Student: How does a nanobody grip a site where exposed hydrophobic side chains lie among acidic and polar loops? It has to cover the greasy parts without stranding charges away from water. The target is the PRC barrel domain of ribosome maturation factor RimM from Colwellia psychrerythraea.

Target sequence: EDDFYWRDLIGMSVVTNKGYDLGVVTDMMETGANDVLVVKANLKDGFSKKERLIPYLFEQVIESVSIENKQICVDWDPGF

Starting nanobody: QVQLVESGGGLVQAGGSLRLSCAASGRTANIIAGGWFRQAPGKERDIVAAILPEIDLTYYADSVKGRFTISRDNAKNTVYLQMNSLKPEDTAVYYCNALYKESKTSPLYSSWGQGTQVTVSS

In silico complex, binder last:
């Protein structure tokens, strides 16, 4: 079931709750505690990032996951 | 609100070491991420290292891997950057940043320190 949920996340867009497009999920990273979304940034990212690591922490960081809209909404600072 | 104060910068010869400190004061709330950034004159502010304590993750920019170590002391609400084998290209103003929540329902806040100068001479 965890594998099924992870497969659904690959390819989803990640946007902040203020509308900033952080990029697209390309991988999930397992840590000692929680998983991490590996988000590939857009080519002309406003903060010159290649990728972002977004902790998969519901309510603290992850606000919503919409399989239908292929979008994850997060509370995150695009500059981090 | 969390207030951040950097210290430990200075002038050092190439090959030397410095340890930067970032002390947090105010509400000790849930720190989601802590990081060190640097900005050289005429350049953008770049990430150097980050620590995400909830997931036990550390991150380093390629240019500093193996030379710099980020760590934290939860009891002192302080994040450190140990900088070894310093090079002239490490010369910059170093800033710390914290992403935090004051409560589970609060928005994410971002606080920056004032910066501390690191100058590496050859």
């Amino acid at each position: 079931e965890d594998d099924f949920y992870w497969r659904d996340l690959i390819g989803m867009s990640v946007v902040t709750n203020k509308g900033y497009d952080l990029g697209v999920v390309t991988d999930m990273m397992e840590t000692g505690a929680n998983d991490v979304l590996v988000v590939k940034a857009n080519l002309k990212d406003g903060f010159s990032k290649k990728e972002r690591l977004i902790p998969y922490l519901f309510e603290q960081v992850i606000e919503s996951v919409s399989i239908e809209n292929k979008q994850i909404c997060v509370d995150w600072d695009p500059g981090f | 609100q969390v207030q951040l104060v950097e210290s430990g910068g200075g002038l050092v010869q190439a090959g030397g070491s410095l340890r930067l400190s970032c002390a947090a004061s105010g509400r000790t709330a849930n720190i989601i991420a802590g990081g060190w950034f640097r900005q050289a004159p005429g350049k953008e502010r770049d990430i150097v290292a980050a620590i995400l304590p909830e997931i036990d993750l550390t991150y380093y920019a390629d240019s500093v891997k193996g030379r710099f170590t980020i760590s934290r002391d939860n009891a002192k609400n302080t994040v450190y950057l140990q900088m070894n084998s310093l090079k002239p290209e490490d010369t910059a103003v170093y800033y710390c940043n914290a992403l935090y929540k004051e409560s589970k329902t609060s928005p994410l806040y971002s606080s920056w320190g004032q910066g501390t100068q690191v100058t590496v001479s050859s």

Tutor: All the structures and binding outcomes we discuss are computed, and none is measured. Numbering runs sequentially along each chain, with no antibody scheme. At the start, binder A33, F37, A50, N97 and L99 surround target F80. CDR2 lies against target M29, L53 and P55, while CDR3 meets target Q60, D75, W76 and D77.

Student: Binder K104, in CDR3, only grazes target E59. What does K104R do?

Tutor: It ranks about the same, so the start remains the running best. Arginine forms a salt bridge with target E59 and a hydrogen bond to Q60, while binder L57 leaves target M29. The new polar contacts may barely repay the cost of shedding water.

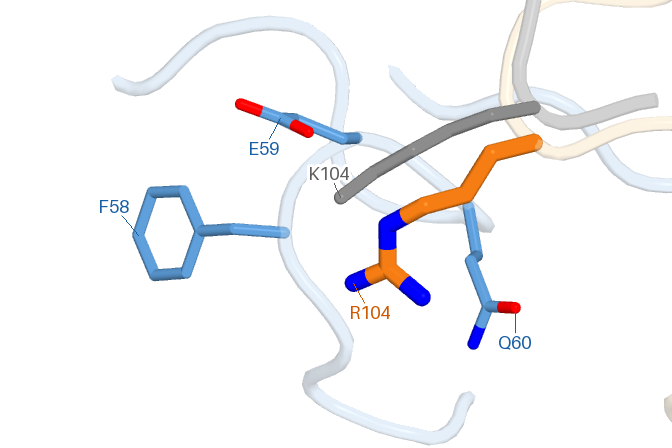
K104R beside target F58, E59 and Q60, with the old side chain gray, the new one orange and target residues blue. Only one of the repeated predictions is pictured each time, with dashes for its possible hydrogen bonds; the text follows the consensus of the predictions, so the two can differ.

Student: In CDR2, binder L57 rests on target M29. How does L57V fare?

Tutor: The swap is predicted to be harmless, but is not kept. Valine only brushes target M29, T31, V36 and L53, suggesting that leucine's extra reach matters little here.

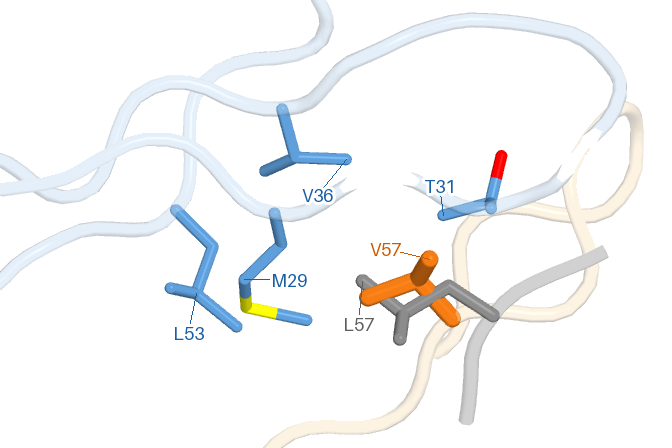
Binder L57V with target M29, T31, V36 and L53.

Student: Binder I55, also in CDR2, touches target N34 and makes a backbone hydrogen bond to T31. What about I55V?

Tutor: Predicted affinity increases, and this variant becomes the running best. Valine keeps both interactions and adds packing against target V36, P55 and L57. The smaller side chain probably lets the loop settle closer to that hydrophobic patch.

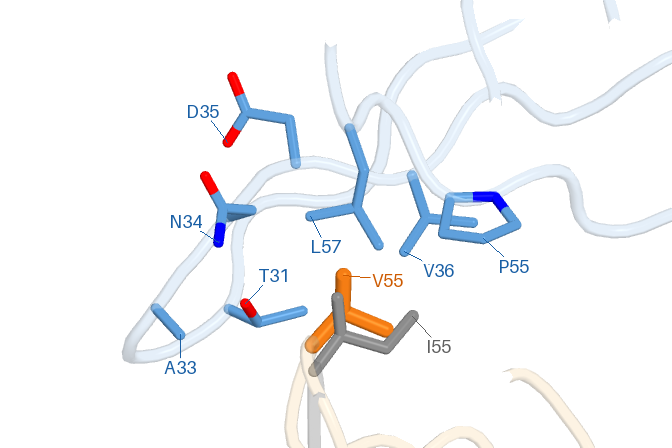
I55V with target T31, N34, V36, P55 and L57.

Student: Binder L99, in CDR3, lies against target W76, D77 and F80. Does L99I matter?

Tutor: It ranks worse, so leucine stays. Isoleucine still meets target W76 and F80 but loses D77. Branching next to the backbone may fit this space less well.

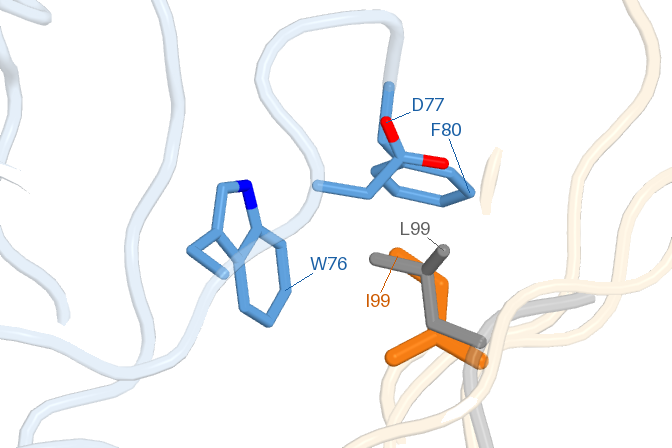
L99I with target W76, D77 and F80.

Student: Consider G35W+K101H+L108Y. In CDR1, G35 skims target F80. In CDR3, K101 hydrogen-bonds to the backbone of target Q60 and pairs with D75, while L108 covers target D75 and W76, with a backbone hydrogen bond to D75.

Tutor: This variant ranks far worse and is dropped. It has no reliable predicted pose, so its contacts are unknown. Losing lysine's salt bridge or crowding the interface with large rings could be responsible, but the swaps cannot be judged separately.

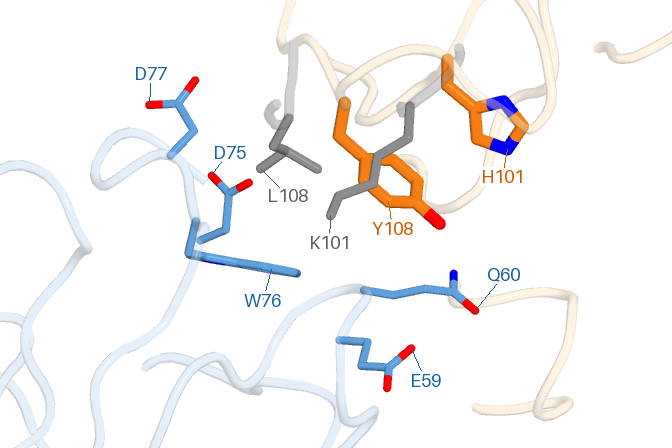
L108Y and K101H laid onto the earlier design's pose, near target E59, Q60, D75, W76 and D77.

Student: Binder V55 bonds through its backbone to target T31 and contacts N34, V36, P55 and L57. What happens with V55P?

Tutor: The ranking hardly moves, and valine stays. Proline, lacking a backbone NH, simply leans on target T31. Elsewhere, gains such as a salt bridge from binder D62 to target K50 may offset losses such as binder A50's contact with target F80.

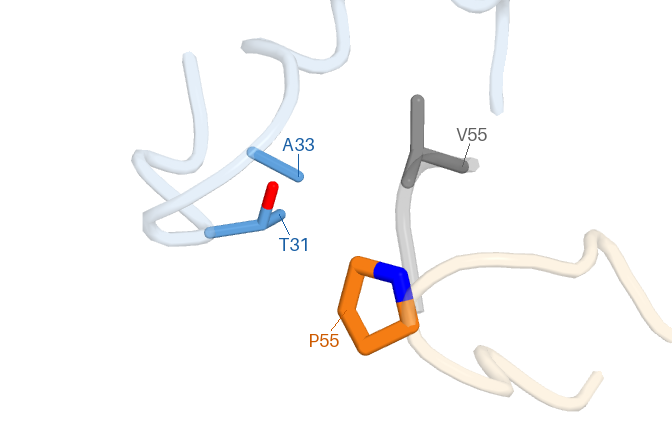
V55P near target T31 and A33, with the old binder laid onto the new pose.

Student: Binder L52, in CDR2, sits against target P55. And L52I?

Tutor: It is level by the score and is not adopted. Isoleucine meets the same proline, so either isomer seems able to cover it.

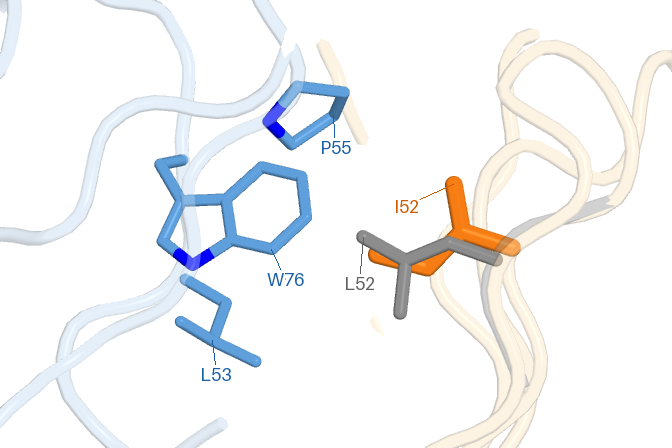
L52I with target L53, P55 and W76.

Student: Binder S110, in CDR3, touches target D77 and hydrogen-bonds to it. How does S110N compare?

Tutor: Predicted affinity is essentially unchanged, so serine remains. Asparagine preserves the hydrogen bond, which may explain the tie. Binder I47 gains target F80, while binder V55 and L99 lose target L57 and W76, respectively.

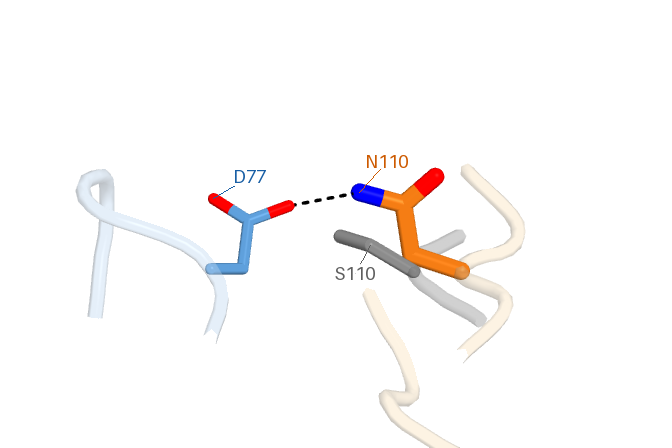
S110N with target D77.

Student: Binder A50, in CDR2, contacts target F80. What comes of A50F?

Tutor: It ranks about equally and is not carried forward. The new ring also meets target F80, and nearby packing is both gained and lost. There appears to be room for bulk, but little reward.

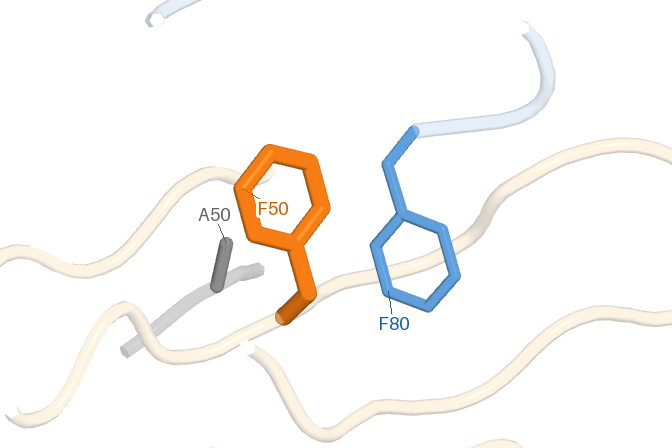
A50F with target F80.

Student: Take E54M+D56G+L57V in CDR2. Binder E54 touches target L57 and hydrogen-bonds to Q60, binder D56 has no lasting contact, and binder L57 now rests on target V36 and L53.

Tutor: Together they are predicted to boost binding, and all enter the running best. Methionine lies along target L57 and Q60, valine meets target M29, and glycine has no steady partner. Binder L52 trades target P55 for L53 and W76, and binder V55 loses its hydrogen bond. Removing acidic side chains near an acidic target may help, as may a more flexible loop. L57V was neutral earlier, but no single swap can take the credit.

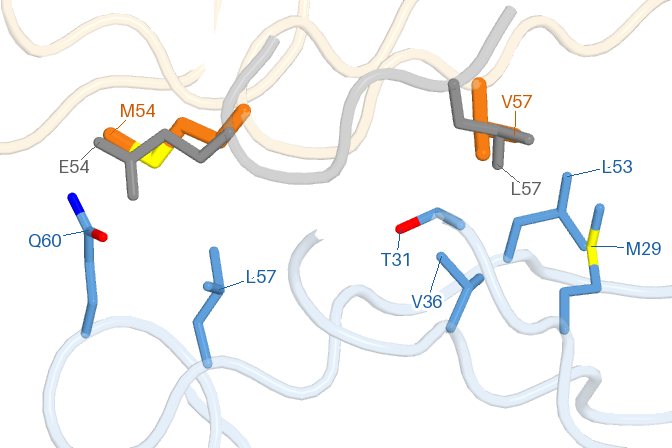
Binder E54M and L57V with target M29, V36, L53, L57 and Q60.

Student: Binder S106, in CDR3, scarcely reaches target D75. What does S106G change?

Tutor: Very little in the ranking, so serine stays. Glycine is just as peripheral. Binder I32 loses target Q60 and binder L108 loses its hydrogen bond to target D75, apparently at little cost.

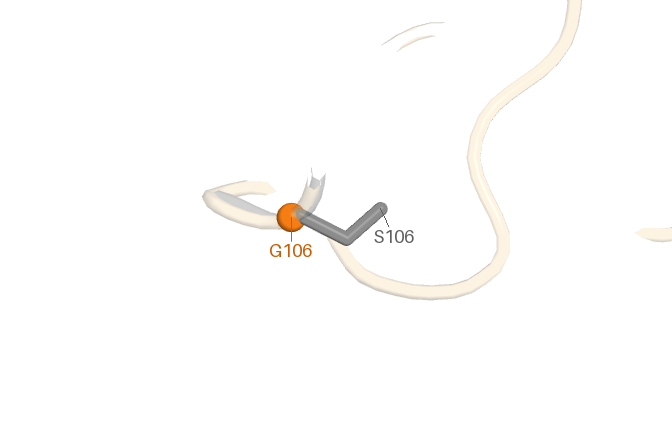
S106G, with no target residue close enough to be drawn.

Student: How about A33G+L99P+S106R? Binder A33, in CDR1, contacts target F80, binder L99 contacts target D77 and F80, and binder S106 grazes target D75.

Tutor: Predicted affinity decreases sharply, and the variant is discarded. It cannot be placed on the target with confidence. Glycine and proline might disrupt the pocket for target F80 or the backbone supporting it, though arginine could contribute too.

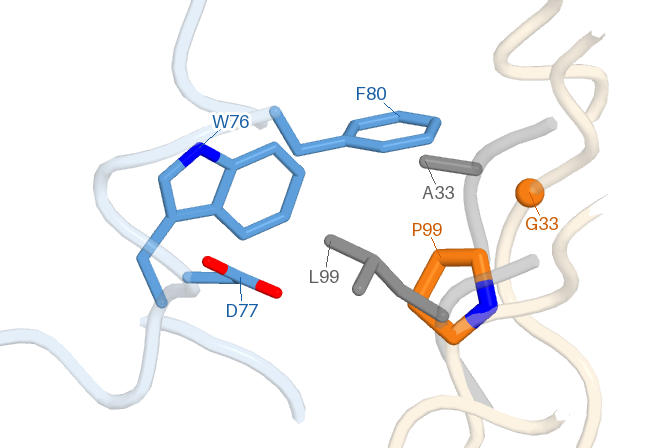
L99P and A33G with target W76, D77 and F80.

Student: And A33S+M54E+V57L? Binder A33 meets target F80, binder M54 meets target L57 and Q60, and binder V57 meets target M29.

Tutor: It is far inferior by the score, so the running best stands. No trustworthy pose emerges. The swaps at binder 54 and 57 restore residues tolerated earlier, which casts suspicion on a polar hydroxyl beside target F80. Still, A33S is not isolated, and the reversions may also cost something.

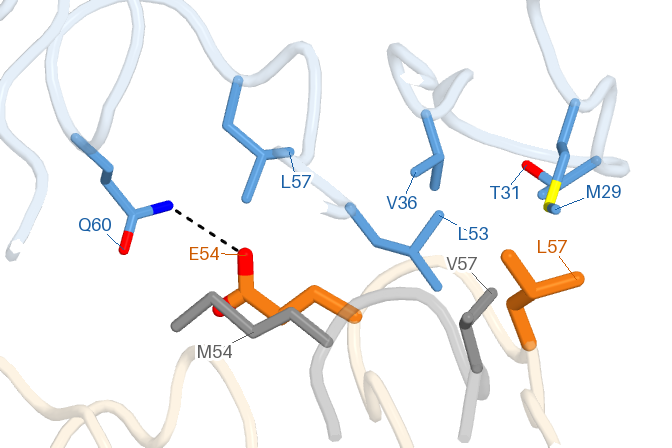
Binder V57L and M54E with target M29, V36, L53, L57 and Q60.

Student: Binder Y59, in CDR2, now only brushes target K49, E51 and L53. What is the effect of Y59F?

Tutor: It is predicted to be harmless, with no gain, and tyrosine is retained. Phenylalanine still skims target K49 and L53, so the hydroxyl seems dispensable.

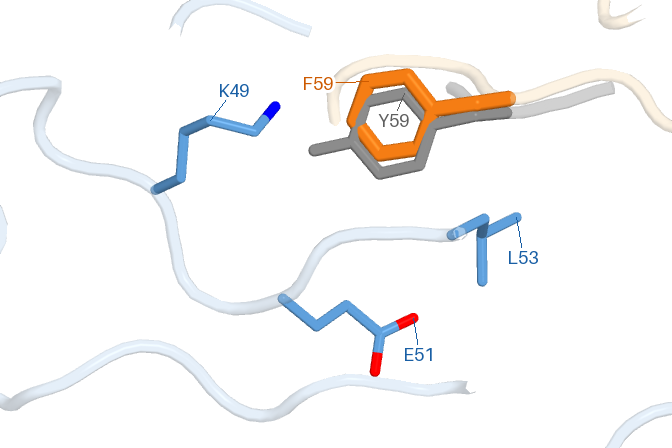
Y59F with target K49, E51 and L53.

Student: Binder G34, in CDR1, makes only glancing contact with target F80. How does G34I do?

Tutor: It ranks better and joins the running best. Isoleucine hardly touches target F80 either, so the contacts do not explain the gain. It might stiffen the backbone or fill space within the nanobody.

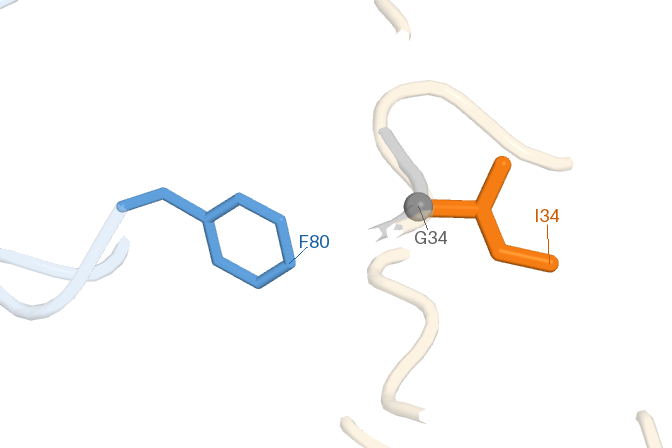
G34I with target F80.

Student: Binder L99 still lies against target D77 and F80. What about L99D?

Tutor: It ranks about the same, and leucine is kept. Aspartate holds both contacts despite bringing its negative charge close to target D77, while binder I32 and L108 lose packing on target Q60 and D75, respectively. Like leucine, and unlike isoleucine, it is unbranched at the beta carbon, so shape may matter more here than hydrophobicity.

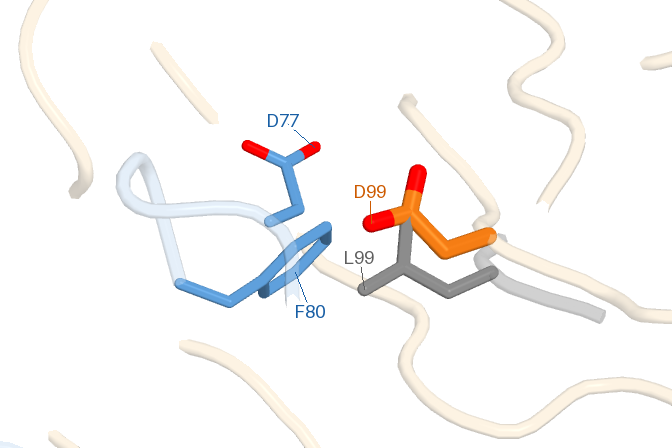
L99D with target D77 and F80.

Student: Which design comes out best overall?

Tutor: The one carrying G34I+E54M+I55V+D56G+L57V. It ranks far better than the start, and its interface is predicted with confidence.

Final nanobody: QVQLVESGGGLVQAGGSLRLSCAASGRTANIIAIGWFRQAPGKERDIVAAILPMVGVTYYADSVKGRFTISRDNAKNTVYLQMNSLKPEDTAVYYCNALYKESKTSPLYSSWGQGTQVTVSS

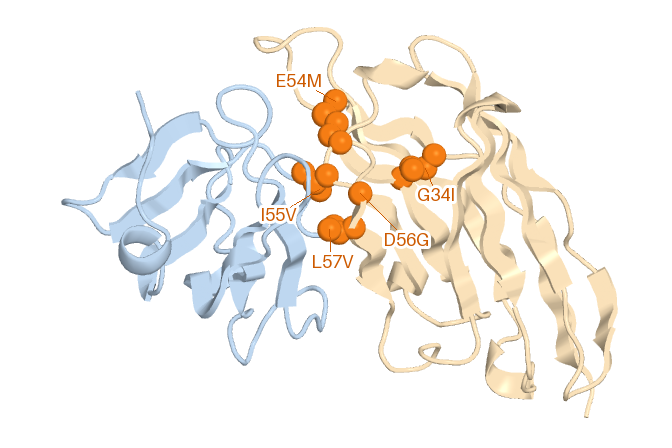
The whole final complex, with the target pale blue, the binder pale orange and side chains that differ from the start as orange spheres.

Student: So what does this target want from a binder?

Tutor: The predictions favor a largely hydrophobic pocket for target F80, built from binder A33, F37, I47, A50, N97 and L99, with isoleucine over glycine at nearby position 34. They also favor a nonpolar CDR2: binder L52, M54, a compact V55 and V57 cover target M29, V36, L53, P55 and L57, although the gain from binder M54, G56 and V57 is seen only as a set.

At the polar edge, binder K101 links the backbone of target Q60 with the charge of D75, while binder I32 and L108 cover target W76. Framework D62 pairs with target K50. Extra polar contacts at binder 104 and extra bulk at 50 bring no predicted benefit.

The predictions disfavor beta-branched isoleucine at binder 99. They weigh most heavily against combinations that replace binder A33 or put rings at 35, 101 and 108, although the individual culprits remain uncertain.